How can a nanobody grip a surface where greasy side chains lie among charged ones? On this GIY-YIG domain-containing protein, the site spans helices and strand edges, and covering its hydrophobic groups risks stripping water from neighboring lysines and glutamates. All structures and binding outcomes here come from a structure prediction model, not from measurement.

Target: MHYVYVLKSKKNDSLYIGITTNIIRRIEEHNTGDNISTKRYMPWVCVYFEGYFSKEDALKRETNLKVFGKAYGQLKGRIKNSLLMLKR

Starting nanobody: QVQLVESGGSLVQPGGSLRLSCAASGRTISDLIVGWFRQAPGKEREFVAAILPSRGMANYADSAKGRFTLSRDNTKNTVYLQMNSLKPDDTAVYYCAARHDGIVQGYGFNPEYWGQGTQVTVSS

Computed backbone of the complex, before any changes:
Amino acid sequence: MHYVYVLKSKKNDSLYIGITTNIIRRIEEHNTGDNISTKRYMPWVCVYFEGYFSKEDALKRETNLKVFGKAYGQLKGRIKNSLLMLKR
Amino acid sequence: QVQLVESGGSLVQPGGSLRLSCAASGRTISDLIVGWFRQAPGKEREFVAAILPSRGMANYADSAKGRFTLSRDNTKNTVYLQMNSLKPDDTAVYYCAARHDGIVQGYGFNPEYWGQGTQVTVSS
């Protein structure tokens, strides 16, 4: 199973989009400073994930979310309540 | 800091092909989303294509889809834009652009780094 996931920083309003086969381990890696891109804005909370049996389908989704504003905007609309509940 | 240097822009006939290169320095492209924008005279700069760092799928603007192909060579720290079936409407300055992968600020692909541009001219 290949997961496309979204983290929200508790430190600011930044989002992080990634892909993994193990969400629990990957979130721990982000929250222990093992990723230079996310270290500055720790801690991170997972606000969304979606699973694909095909790695290729997961990679296509990840790319669309990172590159095209329409896919990203539609997702943010779908998870509006999840994003607001974690806001500080 | 990341520096991006484009090359390969040229004058070509309609239907011709070109390969643009974007060489990066200061950081490995394995950590970057790298893409191309273009700006025709008198028009706003527009997105062409982008590719993610790891095993990356590329995404293309509708105007490039089916004709342009992005690829990356991590050993040369370079991204290539192969342009086929070129049309006069493809005439523009092509800019390489990049951002750090993962963190999303703003809407869509919002680059942090820009190259100087390379001129592509498609004319009979």
């Amino acid at each position: 199973m290949h997961y496309v996931y979204v983290l929200k920083s508790k430190k600011n309003d930044s989002l992080y989009i990634g892909i993994t086969t193990n969400i629990i381990r990957r979130i721990e890696e982000h929250n222990t400073g093992d990723n230079i891109s996310t270290k500055r804005y720790m801690p991170w909370v997972c606000v969304y994930f979606e699973g694909y049996f095909s790695k290729e389908d997961a990679l296509k989704r990840e790319t669309n979310l990172k590159v095209f504003g329409k896919a990203y905007g539609q997702l943010k609309g779908r998870i509006k309540n999840s994003l607001l509940m974690l806001k500080r | 800091q990341v520096q991006l240097v484009e090359s390969g822009g040229s004058l070509v006939q309609p239907g011709g092909s070109l390969r643009l290169s974007c060489a990066a320095s200061g950081r490995t492209i394995s950590d970057l989303i790298v893409g191309w924008f273009r700006q025709a005279p008198g028009k706003e700069r527009e997105f062409v294509a982008a590719i993610l760092p790891s095993r990356g799928m590329a995404n293309y603007a509708d105007s490039a889809k089916g004709r342009f192909t992005l690829s990356r060579d991590n050993t040369k720290n370079t991204v290539y834009l192969q342009m086929n079936s070129l049309k006069p409407d493809d005439t523009a300055v092509y800019y390489c652009a990049a951002r750090h992968d993962g963190i999303v600020q703003g809407y869509g692909f919002n680059p942090e780094y820009w190259g100087q541009g390379t001129q592509v001219t498609v004319s009979s």

Numbering runs sequentially along each chain, not by an antibody scheme. Mutations are always in the binder, and the residues they contact are the target's. The parent is the best design so far, initially the starting nanobody.

## Variant 1

Q: In CDR2, L52 rests against E62, T63 and K66. In CDR3, F109 touches V67 and shares a backbone hydrogen bond with it. What follows from L to Q at position 52 and F to M at position 109?

A: Predicted affinity falls, and no reliable pose emerges. Either mutation could be responsible.

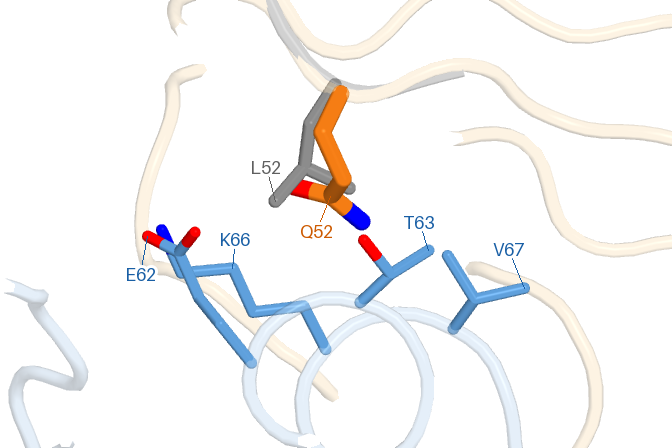
L to Q at position 52, overlaid on the parent's pose near E62, T63, K66 and V67, with the old side chain gray, the new orange and target residues blue. Here and below, any dashes link polar atoms that lie close in one sampled model; a bond that most other predictions lack is treated as absent in the text.

## Variant 2

Q: What about L to E at position 52 alone, again beside E62, T63 and K66?

A: This is a poorer predicted binder, with an uncertain placement. Glutamate could pair with K66, but probably suffers from partial burial near E62.

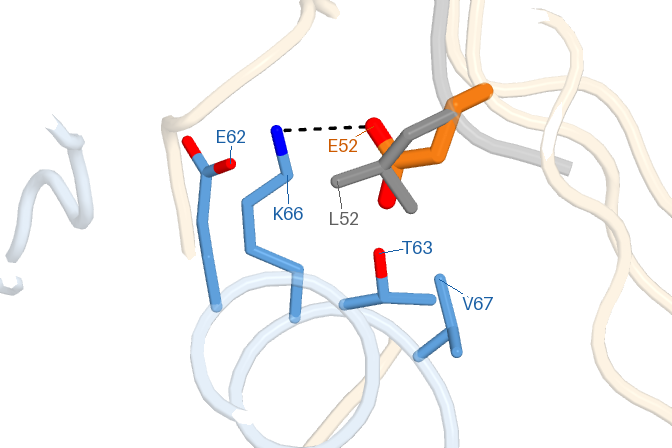
L to E at position 52, with target E62, T63, K66 and V67.

## Variant 3

Q: In CDR3, D101 forms a salt bridge with K66, while G102 grazes Y16 and I17. How do D to Q at position 101 and G to Q at position 102 fare?

A: They come out behind in the prediction, without a dependable pose. Losing the charge or crowding the target's strand could explain it.

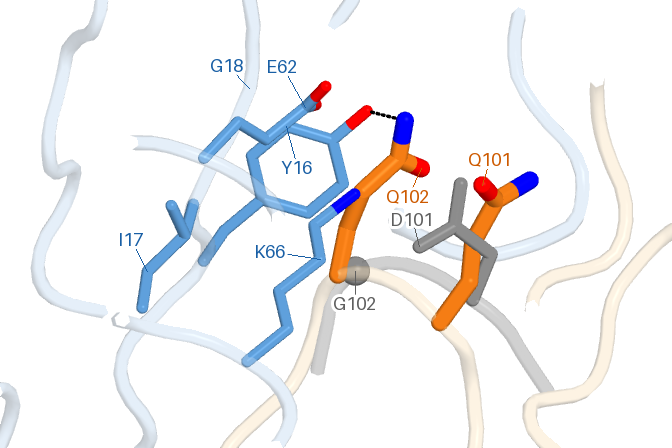
D to Q at position 101 and G to Q at position 102, with target Y16, I17, G18, E62 and K66.

## Variant 4

Q: I33 in CDR1 brushes K66, and M57 in CDR2 lies against L59 and K60. What comes of I to D at position 33 with M to L at position 57?

A: The pair is predicted to destabilize the complex. With docking unresolved, the cause stays open.

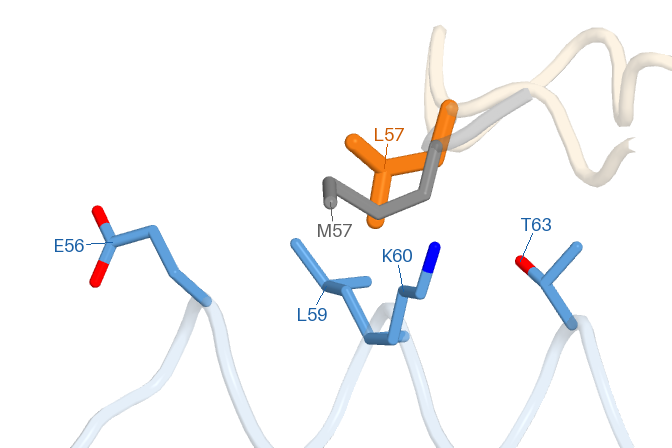
M to L at position 57, with target E56, L59, K60 and T63.

## Variant 5

Q: L52 meets E62, T63 and K66, whereas its CDR2 neighbor S54 has no steady partner. What do L to R at position 52 and S to T at position 54 do?

A: Predicted affinity drops, and the pose is unreliable. Arginine might reach E62, but may be too long or repelled by K66. Threonine could also contribute.

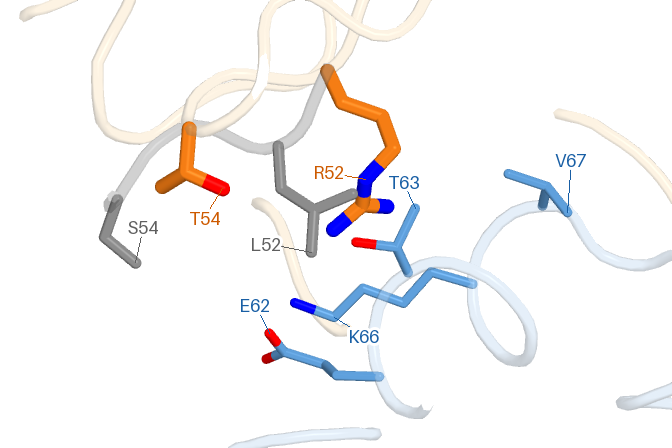
L to R at position 52 and S to T at position 54, with target E62, T63, K66 and V67.

## Variant 6

Q: How does L to Y at position 52 suit that same patch of E62, T63 and K66?

A: It finishes behind in the prediction, with no settled pose. The ring may be too bulky against the helix.

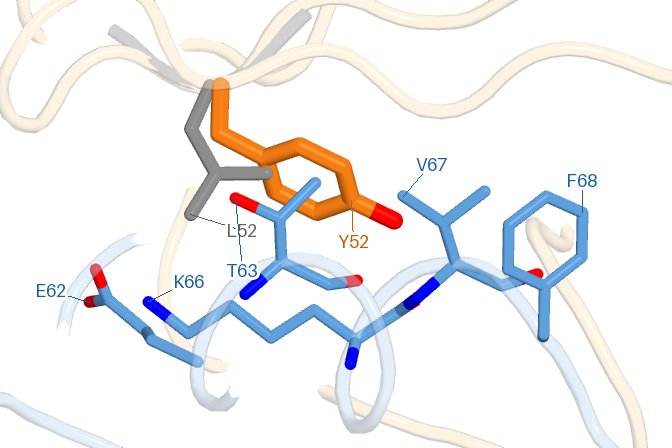
L to Y at position 52, overlaid on the parent's pose near E62, T63, K66, V67 and F68.

## Variant 7

Q: F109 contacts V67 through both packing and a backbone hydrogen bond. What happens with F to V at position 109?

A: Predicted affinity rises, making this the parent. The pose shifts: V109 meets K66 and Y72, and binder I33, F37 and A50 reach F68. Binder F47, L52 and N59 release V67, E62 and T63, respectively. The smaller hydrophobic group probably lets the nanobody settle differently.

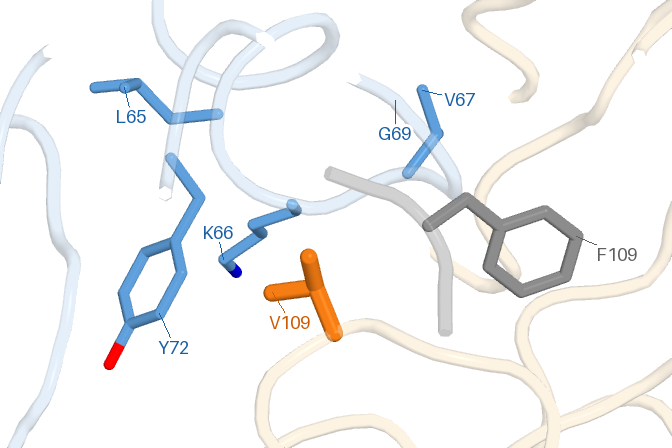
F to V at position 109, with the old binder overlaid on the new pose near L65, K66, V67, G69 and Y72.

## Variant 8

Q: In this pose, R55 of CDR2 forms a salt bridge with E62. What is the effect of R to S at position 55?

A: Predicted affinity is essentially unchanged, so the parent stays. Serine just brushes L59, and binder M57 picks up K60. The bridge seems dispensable, perhaps because water competes for both charges.

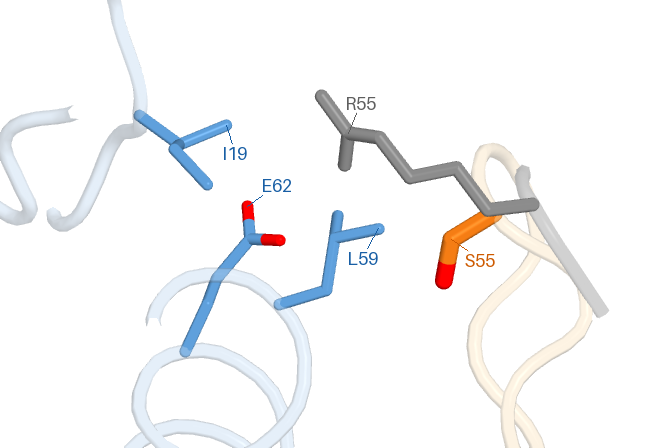
R to S at position 55, with target I19, L59 and E62.

## Variant 9

Q: D101 still pairs with K66. What does D to W at position 101 bring?

A: Predicted affinity falls sharply, and no trustworthy pose remains. Tryptophan removes the charge and adds bulk, and both may hurt.

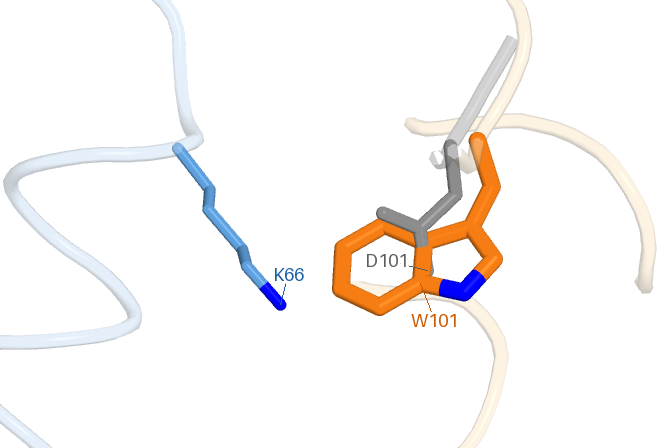
D to W at position 101, with target K66.

## Variant 10

Q: R99 in CDR3 hydrogen-bonds to the K66 backbone and leans on F68, while D101 pairs with K66. What about R to Q at position 99 with D to G at position 101?

A: This is a much poorer predicted binder, and its placement is doubtful. Glycine adds no bulk, which points toward the lost charge, though the mutation at 99 clouds that inference.

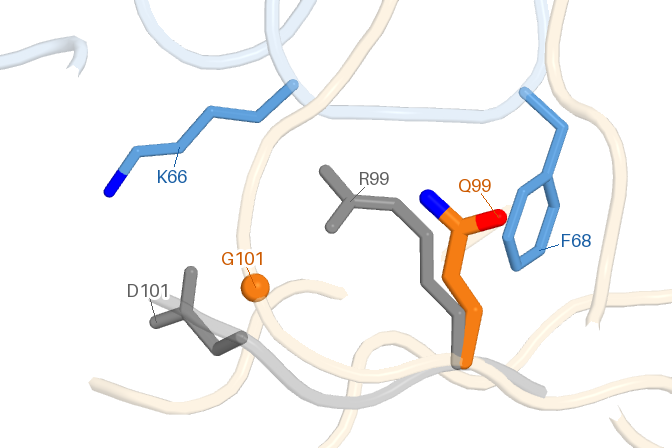
R to Q at position 99 and D to G at position 101, overlaid on the parent's pose near K66 and F68.

## Variant 11

Q: A50 in CDR2 sits against V67 and F68, and V109 against K66 and Y72. How do A to V at position 50 and V to E at position 109 perform?

A: They come out far behind in the prediction, with docking uncertain. Valine may overfill a tight space, or glutamate may be costly to bury.

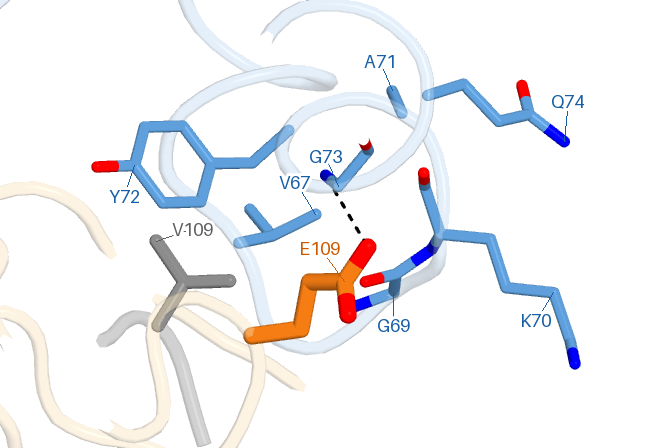
V to E at position 109, with target V67 and G69 through Q74.

## Variant 12

Q: G35 in CDR1 only skims F68. What results from G to N at position 35?

A: Predicted affinity declines. N35 grazes V67, binder I33, F37 and A50 lose F68, and the starting contacts of binder F47, L52 and N59 return. Asparagine may be too large for the parent's arrangement.

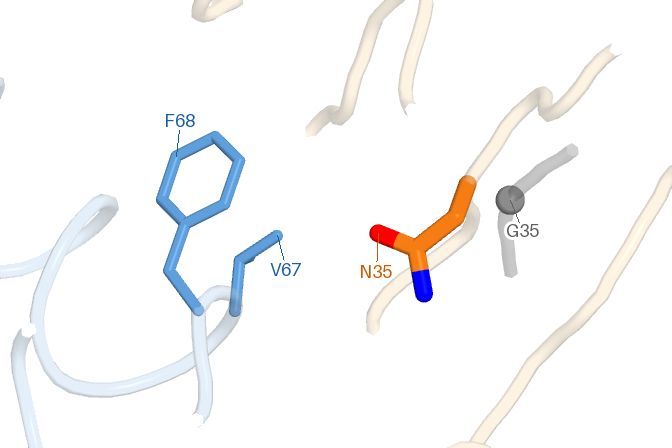
G to N at position 35, with target V67 and F68.

## Variant 13

Q: L52 now touches T63, K66 and V67, and D101 pairs with K66. What follows from L to I at position 52 and D to M at position 101?

A: The combination is predicted to destabilize the complex greatly, leaving no credible pose. Every replacement of D101 has accompanied a decline, making the lost salt bridge the likelier cause.

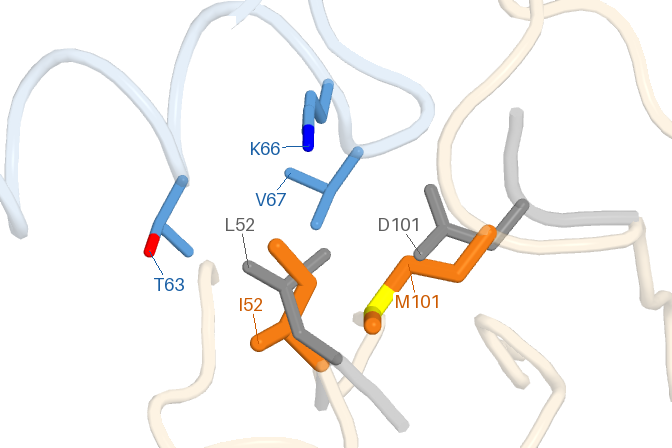
L to I at position 52 and D to M at position 101, with target T63, K66 and V67.

## Variant 14

Q: R99 contacts F68 and the K66 backbone, and Q105 in CDR3 hydrogen-bonds to S14. What do R to Q at position 99 and Q to Y at position 105 yield?

A: They give a poorer predicted binder with an ill-defined pose. Tyrosine may crowd S14, but the two effects cannot be separated.

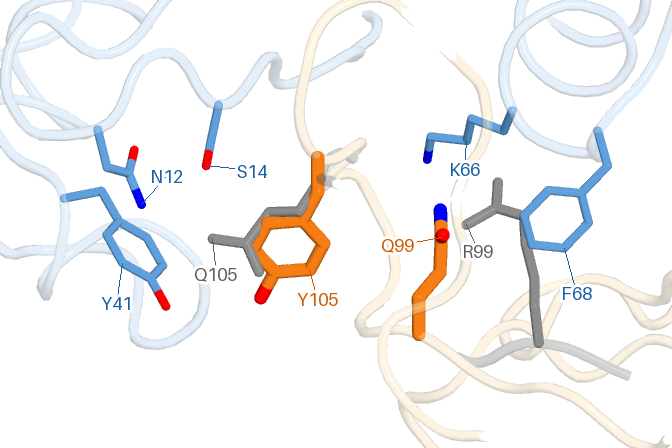
R to Q at position 99 and Q to Y at position 105, with target N12, S14, Y41, K66 and F68.

## Variant 15

Q: M57 rests on L59, and A98 in CDR3 lightly touches F68. How about M to Q at position 57 with A to V at position 98?

A: Predicted affinity drops steeply, and no convincing pose forms. Glutamine may cover L59 poorly, or valine may disturb the base of CDR3.

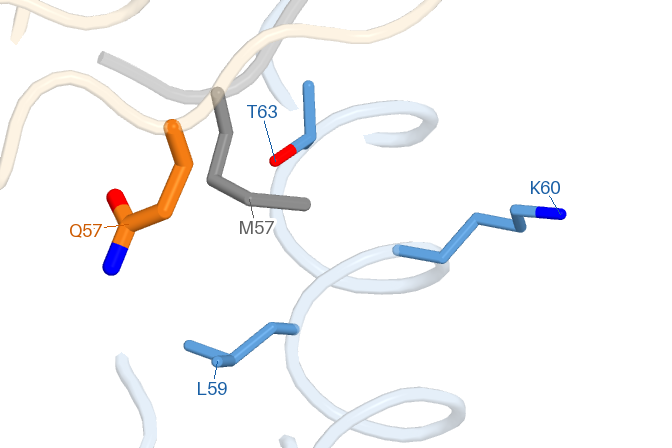
M to Q at position 57, with target L59, K60 and T63.

## Variant 16

Q: G35 skims F68, while N59 in CDR2 hydrogen-bonds to N64 and touches V67. What comes of G to S at position 35 and N to G at position 59?

A: This variant comes out ahead in the prediction and becomes the parent. S35 has no steady partner, and G59 grazes T63, V67 and F68. Binder I33, F37 and A50 lose F68, but F47 regains V67, I103 reaches T38, and G102 forms a backbone hydrogen bond with I17. Better strand pairing may explain the gain, though neither mutation can claim it alone.

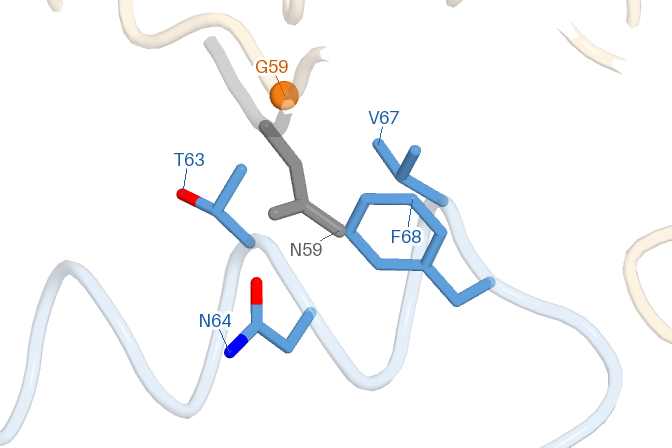
N to G at position 59, with target T63, N64, V67 and F68.

## Variant 17

Q: H100 in CDR3 has no steady partner, and Q105 hydrogen-bonds to S14 and Y41. What happens with H to E at position 100 and Q to L at position 105?

A: The variant ties in the prediction, and the parent is kept. E100 forms a salt bridge with R40, L105 merely brushes S14, and binder I103 gains S37. Gains and losses may cancel, or all may be minor.

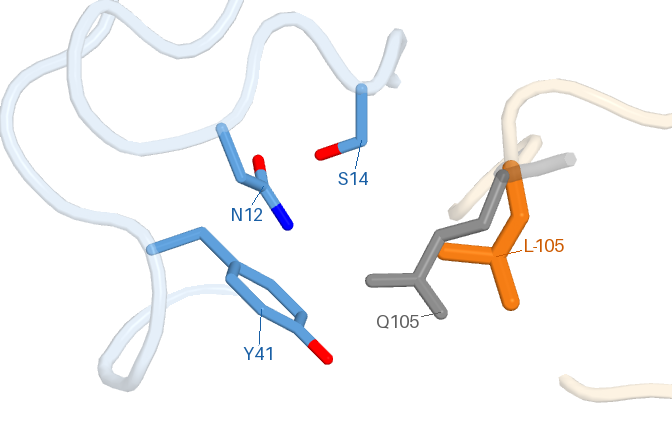
Q to L at position 105, with target N12, S14 and Y41.

## Variant 18

Q: L52 touches T63 and K66, and R99 hydrogen-bonds to the K66 backbone. What results from L to I at position 52 with R to Q at position 99?

A: This is a far better predicted binder and becomes the parent. I52 lies against E62 and T63, while Q99 makes no steady contact. Binder S54 gains a hydrogen bond to E62, M57 reaches T63, and V104 packs against L15. Binder F47, I103 and Q105 release F68, T38 and S14, respectively.

Isoleucine may seat CDR2 better, and removing arginine may ease repulsion near K66. Both mutations appeared in losing variants with other partners and another parent, so context seems to matter, and neither earns sole credit.

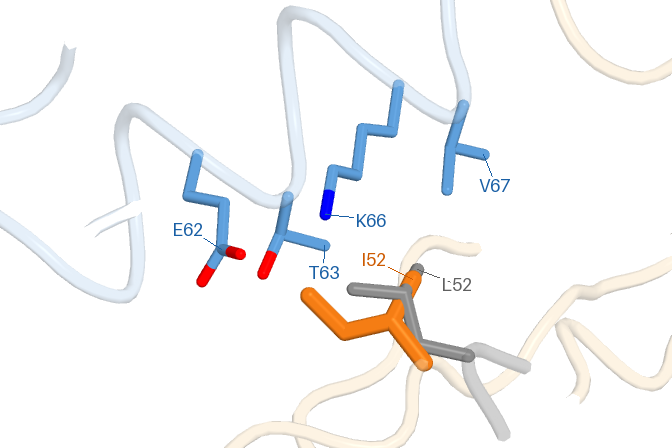
L to I at position 52, with target E62, T63, K66 and V67.

## What this target wants

Variant 18 is the best overall, far ahead of the start in the prediction and with a confidently modelled interface. It carries S35, I52, G59, Q99 and V109.

Final nanobody: QVQLVESGGSLVQPGGSLRLSCAASGRTISDLIVSWFRQAPGKEREFVAAIIPSRGMAGYADSAKGRFTLSRDNTKNTVYLQMNSLKPDDTAVYYCAAQHDGIVQGYGVNPEYWGQGTQVTVSS

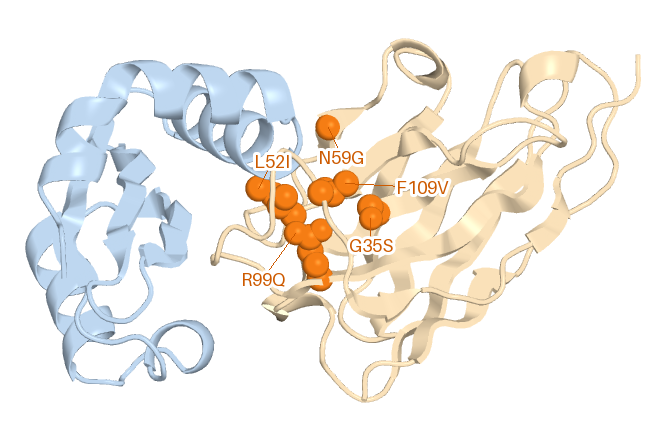
The final complex, with the target pale blue, the binder pale orange and side chains that differ from the start as orange spheres.

The predictions favor aspartate at binder position 101, paired with target K66, and a compact hydrophobic side chain at 52 against E62 and T63. Valine is preferred to phenylalanine at 109, and small residues at 35 and 59 work together.

In the model, binder G102 and V104 pair through their backbones with target I17 and L15. Hydrophobic binder residues cover much of the rest: I103 on Y41 and W44, V104 and Y107 on Y72, F47 and A50 on V67, and M57 on L59 and T63. These contacts were never tested individually.

The predictions argue against removing the charge at 101, placing charged or aromatic groups at 52, or putting asparagine at 35. Salt bridges from binder positions 55 and 100 show no clear predicted benefit, so each charge pair needs judging in its own surroundings.